# Editing a nanobody against a NucA/NucB nuclease domain

The nanobody covers a patch near the C-terminus of a NucA/NucB deoxyribonuclease domain-containing protein from Actinomycetes, made up of a helix, a short loop and a strand. All structures and outcomes here are computed, and none comes from an experiment.

Target: MKYPETAQHVEEAQSGISWRGEERREQQQPSDLTIDRDGASENRKQSLHGIPTRGAEKLDRDEYPPAMFEEGGLGASVKYIDRSDNRGAGSSMKGQLTGLDNGEHVTVVTG

Starting nanobody: DVQLQASGGGSVQAGGSLRLSCVASQNINSLYAIGWYRQVPGSQRERVALIGSALIYAAGSVEGRFTISRDNAKNSIYLQMNNLKPEDSAVYYCRAYTSGGYWGQGTQVTVSS

Computed backbone of the complex, before any changes:
Amino acid sequence: MKYPETAQHVEEAQSGISWRGEERREQQQPSDLTIDRDGASENRKQSLHGIPTRGAEKLDRDEYPPAMFEEGGLGASVKYIDRSDNRGAGSSMKGQLTGLDNGEHVTVVTG
Amino acid sequence: DVQLQASGGGSVQAGGSLRLSCVASQNINSLYAIGWYRQVPGSQRERVALIGSALIYAAGSVEGRFTISRDNAKNSIYLQMNNLKPEDSAVYYCRAYTSGGYWGQGTQVTVSS
């Protein structure tokens, strides 16, 4: 597994375990997502509201579903994960989505 | 450059199944994505299915009927095509994405009524 913390967060969220920072919640997130790059900034604002940064600890606030999907934003799972893991997984996801348009559907998988 | 070799095309009746294979010259884990396009004469190539390390795409017209998969040890991807329809008839091409796009040779799929 190349990005194990991101993969664990995705698996947890898809199986019914969501996060608000360090707080665990029973909430399932979808695996079938719709691309919406234009909504990403607002989604990120909504999902991260009230969850402090932990940059000094080299942790990022990882979102599932990611903000660039329609299903992101309010209600998304937000978990602290290692910064390097989060940035690597994000860059990999961007590459995998190359050439796909807003409105197209993808399935996010682990492993 | 990535070289791609597609195979598995053929003729079947509507409702039938075929499995396409594509072998890559590079480790497919180093690619952003790899997948299948198809083309009928006179039309542009259309995206059918893609697979990356963390996502799968399938066109709406084939969703639930076609399944893309990979075998990293063989540097190969497969397209399992079930419940084939005459409109699925096309030349199918494997394509790999890195910083650019690379195409394989086509393989013909023909679905008769």

Numbering is sequential along each chain, with no antibody scheme. Each trial edits the parent, meaning the best design so far.

Initially, the binder's CDR2 dominates the interface. Its A54 and I56 form backbone hydrogen bonds with target V109 and T107, while framework R47 makes a salt bridge with target E104.

## Trial 1: G52R, S53K, L55I

Predicted affinity falls sharply with these CDR2 edits. In the parent, G52 grazes target Q96, S53 hydrogen-bonds to it, and L55 nestles against target M93, Q96, L97 and V106. The variant has no reliable pose. Two long cations may crowd the site, but no edit is isolated.

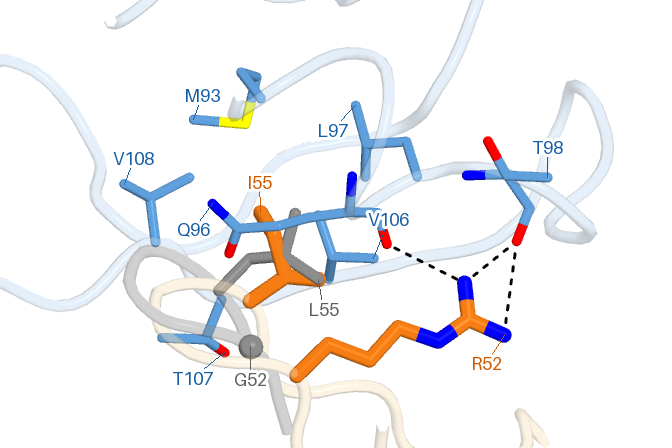
L55I and G52R near target M93, Q96, L97 and V106, with old side chains gray, new ones orange and target residues blue. Dashes in these pictures mark polar contacts in a single prediction; the text goes by what most predictions agree on, which may be fewer bonds.

## Trial 2: Y32D

This CDR1 edit lowers predicted affinity. Y32 lies against target G95, whereas aspartate only brushes target Q96. Glycine leaves the helix backbone exposed, and a broad ring probably covers it better than a short, charged group.

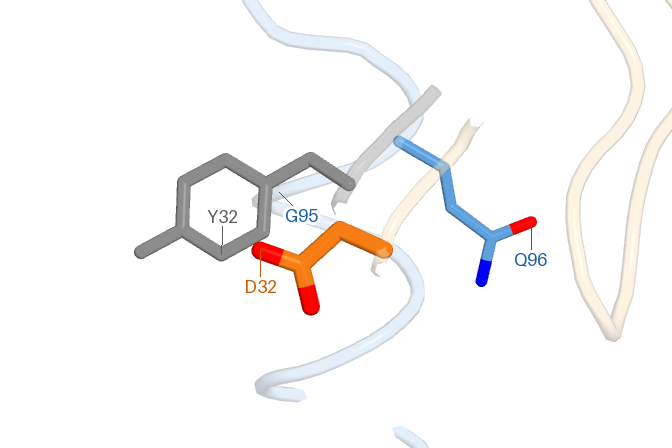
Y32D beside target G95 and Q96.

## Trial 3: Y32N, A54F, Y57W

Predicted affinity holds about steady. F54 keeps its backbone bonds and adds packing against target Y3, T6, A89, S92 and M93. W57 retains tyrosine's contacts with target L100 and E104 and also reaches V106. However, N32 leaves target G95, and R47 loses target L100. Gains and losses may cancel, and the parent stays.

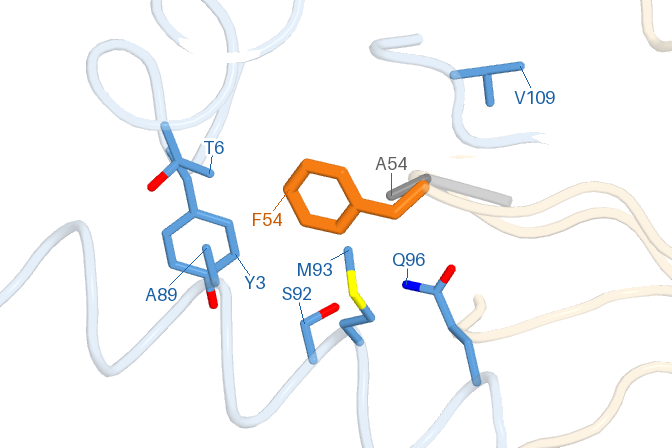
A54F among target Y3, T6, A89, S92 and M93.

## Trial 4: Y57K

On this parent, the edit brings a steep fall in predicted affinity. Y57 rests on target L100 and E104 and hydrogen-bonds to the latter. Lysine could pair with that glutamate, but no dependable pose emerges. The ring's packing may be hard to spare in this background.

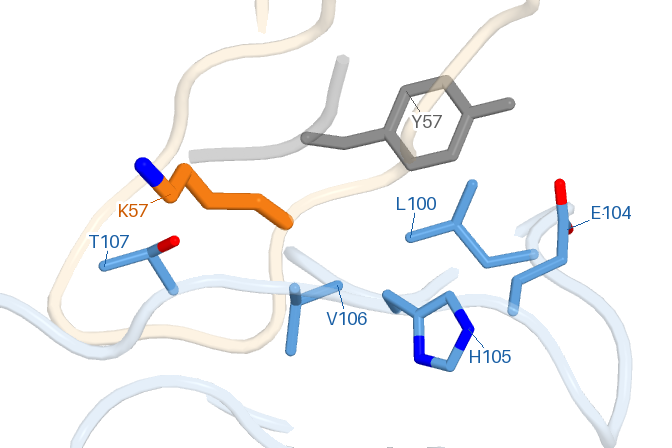
Y57K laid onto the parent's pose, near target L100, E104 and V106.

## Trial 5: Y32L, S53K, A54L

Predicted affinity drops a long way, and the binder cannot be placed with confidence. The edits remove both the ring over target G95 and the serine hydroxyl bonded to target Q96. Either loss could matter, as could the extra bulk at binder position 54.

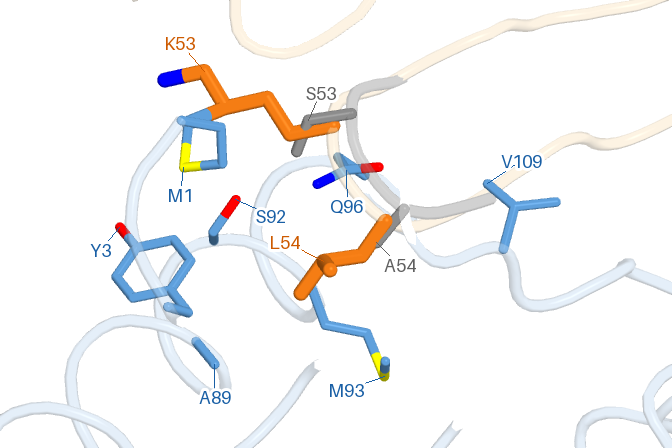
A54L and S53K near target S92, M93 and Q96.

## Trial 6: Y32Q, L55V, Y57F

The result is a large fall in predicted affinity, with no trustworthy pose. Valine shortens the side chain facing target M93 and L97, phenylalanine lacks the hydroxyl to bond with target E104, and glutamine replaces the ring on target G95. Their effects cannot be separated.

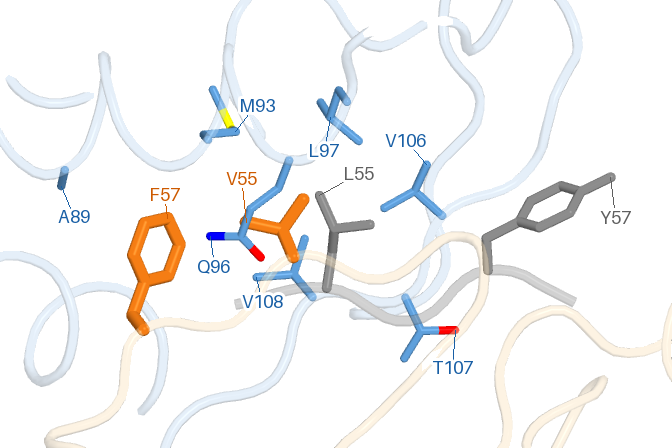
L55V and Y57F, with target M93, Q96, L97 and V106.

## Trial 7: Y32L, A33L, L55T

Predicted affinity falls heavily, and the pose is unresolved. A33 has no steady target contact in the parent. Putting polar threonine against hydrophobic target M93 and L97 is a plausible cost, though the ring at binder position 32 goes too.

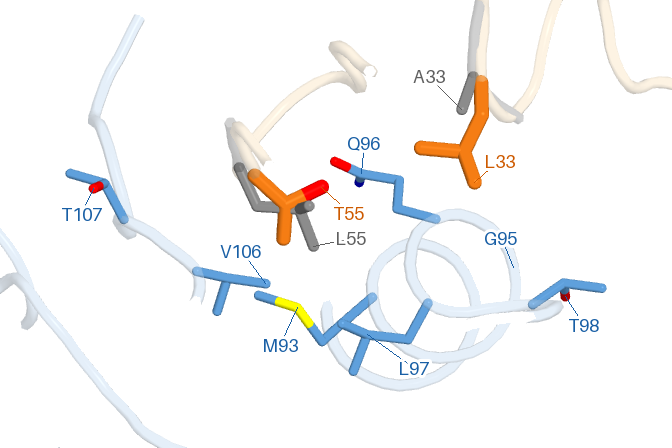
L55T and A33L laid onto the parent's pose, near target M93, Q96 and T98.

## Trial 8: A33Q, L55I, Y57K

Predicted affinity rises sharply, making this the new parent. Q33 reaches where alanine could not, hydrogen-bonding to the backbone of target Q96 and T98. K57 lies along target L100 and V106, forms a salt bridge with E104 and bonds to the H105 backbone. I55 keeps target M93 and its backbone bond to Q96, but packs less widely than leucine. Binder Y97 also gains contact with target T98.

The same lysine is costly alone in trial 4, so context matters. Q33 may supply an anchor that lets it settle, although no variant tests that directly.

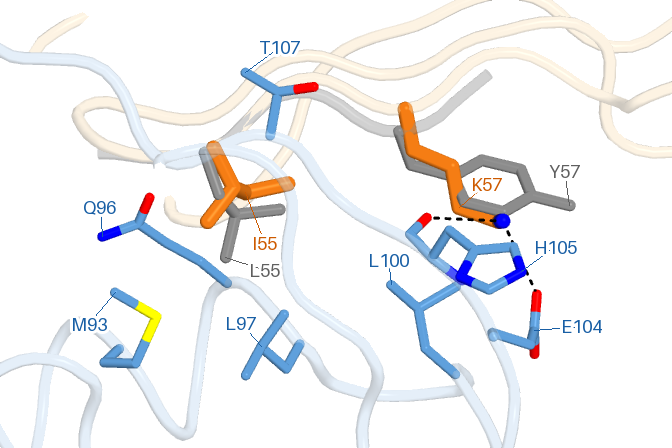
L55I and Y57K with target M93, Q96, L100, E104 and H105.

## Trial 9: A54V, I55H, I56N

Down goes predicted affinity, by a wide margin, and no convincing pose remains. In the parent, this CDR2 stretch pairs with the target backbone, while I55 and I56 touch target M93 and V109. Making both isoleucines polar may undermine the packing that supports this pairing.

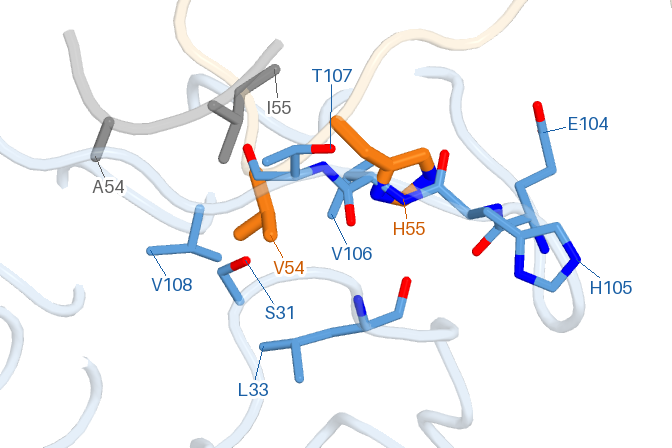
I55H and A54V laid onto the parent's pose, with target E104, H105, V106 and T107.

## Trial 10: S30T, A58Y, G100R

Predicted affinity rises, and all three edits carry forward. They sit in CDR1, CDR2 and CDR3 respectively, and none steadily touches the target before or after. The contacts do not explain the gain.

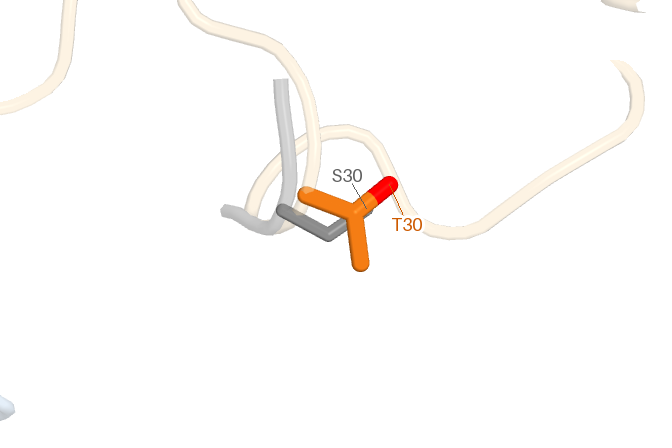
S30T, with no target residue close enough to draw.

## Trial 11: S53D

Predicted affinity is essentially unchanged, so the parent is kept. Aspartate gives up serine's side-chain bond to target Q96, keeps the backbone bond and forms a salt bridge with target K2. The backbone of binder N29 also bonds to that lysine. It looks like an even trade.

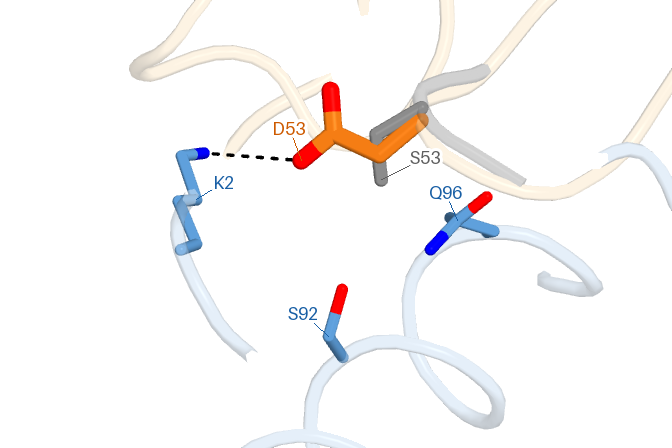
S53D with target K2, S92 and Q96.

## Trial 12: G52N, S53K, I56V

This combination sends predicted affinity far down, without a credible pose. It enlarges the glycine beside target Q96, removes the serine bonded there and trims the side chain on target V109. Lysine might be repelled by target K2. Every S53K variant so far fares badly, but always alongside other edits.

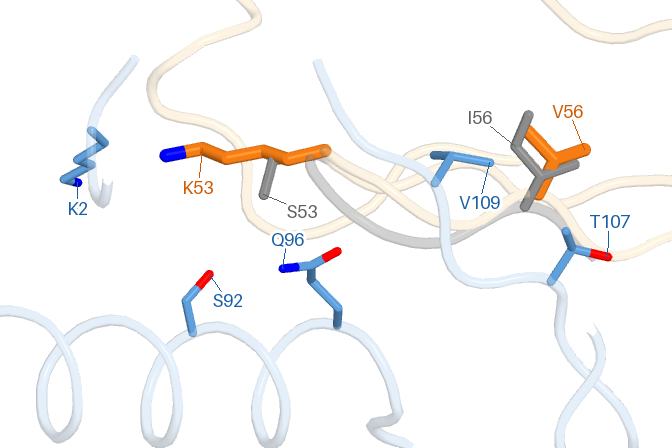
S53K and I56V laid onto the parent's pose, near target K2, Q96 and V109.

## Trial 13: G101F

A rise in predicted affinity makes this the parent. Glycine has no steady contact, whereas phenylalanine extends from CDR3 onto target T98, probably burying more of that loop. Binder L50 now meets target L100 and binder Y97 meets target G95, although Q33 loses its packing against target Q96.

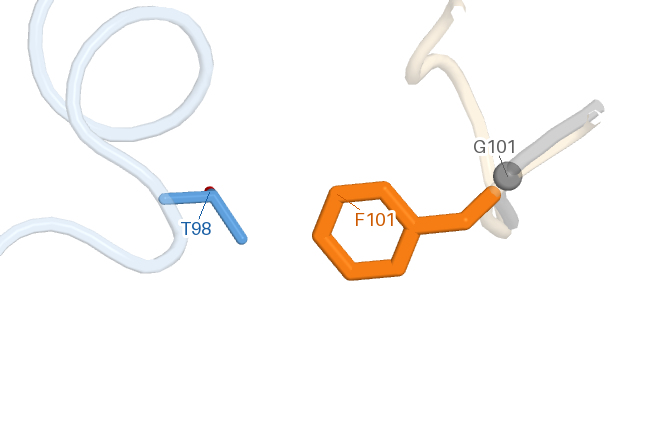
G101F beside target T98.

## Trial 14: Y32N

Predicted affinity falls. Y32 now spans target S92 and G95, while asparagine touches only G95, and binder Y97 loses its own contact with that glycine. As with aspartate in trial 2, a small polar group seems to cover too little of the helix.

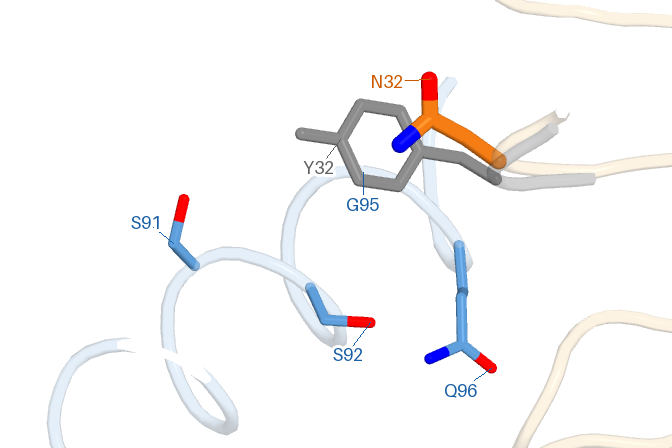
Y32N near target S92, G95 and Q96.

## Trial 15: S53I, Y97W, F101R

The loss in predicted affinity is large. I53 cannot make serine's side-chain bond to target Q96, W97 keeps target T98 but leaves G95, and R101 makes no steady contact. Binder Y32, R47 and L50 also lose contacts, though Q33 regains packing on target Q96. The damage appears widely spread.

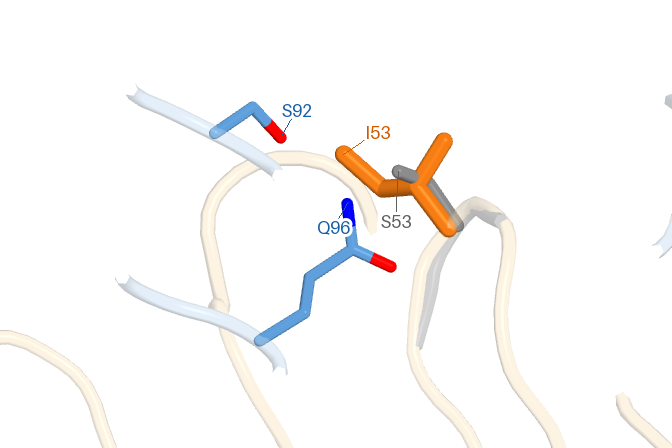
S53I beside target S92 and Q96.

## Trial 16: Y32F, G52Q, I55T

Predicted affinity falls steeply, and the binder adopts a different pose. F32 sits on target I17 and R24 instead of the helix, Q52 meets target G16 and E26, and T55 makes no steady contact. Crowding near target Q96 or weaker packing on M93 could explain the move.

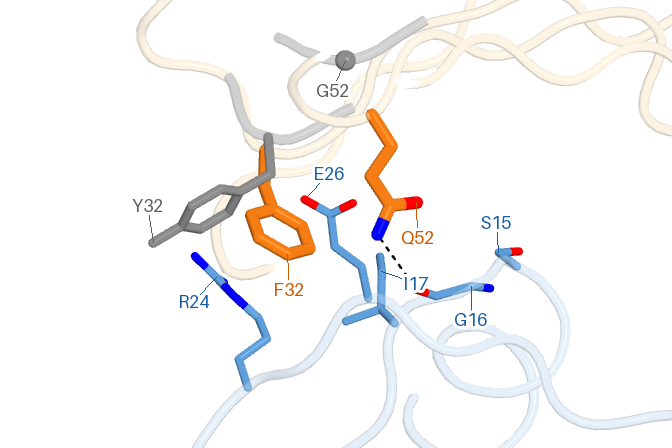
Y32F and G52Q near target G16, I17, R24 and E26, with the parent laid onto the new pose.

## What this target wants from a binder

The best design comes from trial 13 and carries S30T, A33Q, L55I, Y57K, A58Y, G100R and G101F. Its modelled interface is confident, and its predicted affinity is far above the start.

Final nanobody: DVQLQASGGGSVQAGGSLRLSCVASQNINTLYQIGWYRQVPGSQRERVALIGSAIIKYAGSVEGRFTISRDNAKNSIYLQMNNLKPEDSAVYYCRAYTSRFYWGQGTQVTVSS

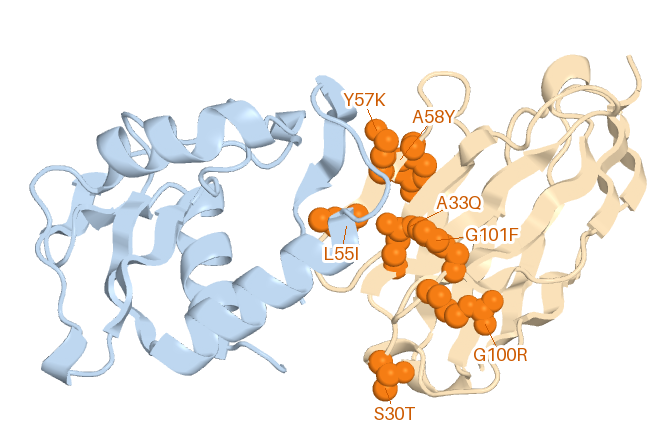
The final complex, with target pale blue, binder pale orange and changed side chains as orange spheres.

The predictions favor keeping binder A54 and I56 paired with the target backbone, with a hydrophobic side chain at position 55 against target M93. They favor aromatic cover from binder Y32, Y97 and F101 over target S92, G95 and T98. Binder position 53 accepts serine or aspartate. Q33 bonds to the backbone of target Q96 and T98, and R47 and K57 pair with target E104, but K57 is supported only together with Q33 and I55.

The predictions argue against small polar residues at binder position 32, and against Y57K alone in the starting design. Larger residues at 52, lysine at 53 and polar residues at 55 also look risky, although each appears only in combination with other edits.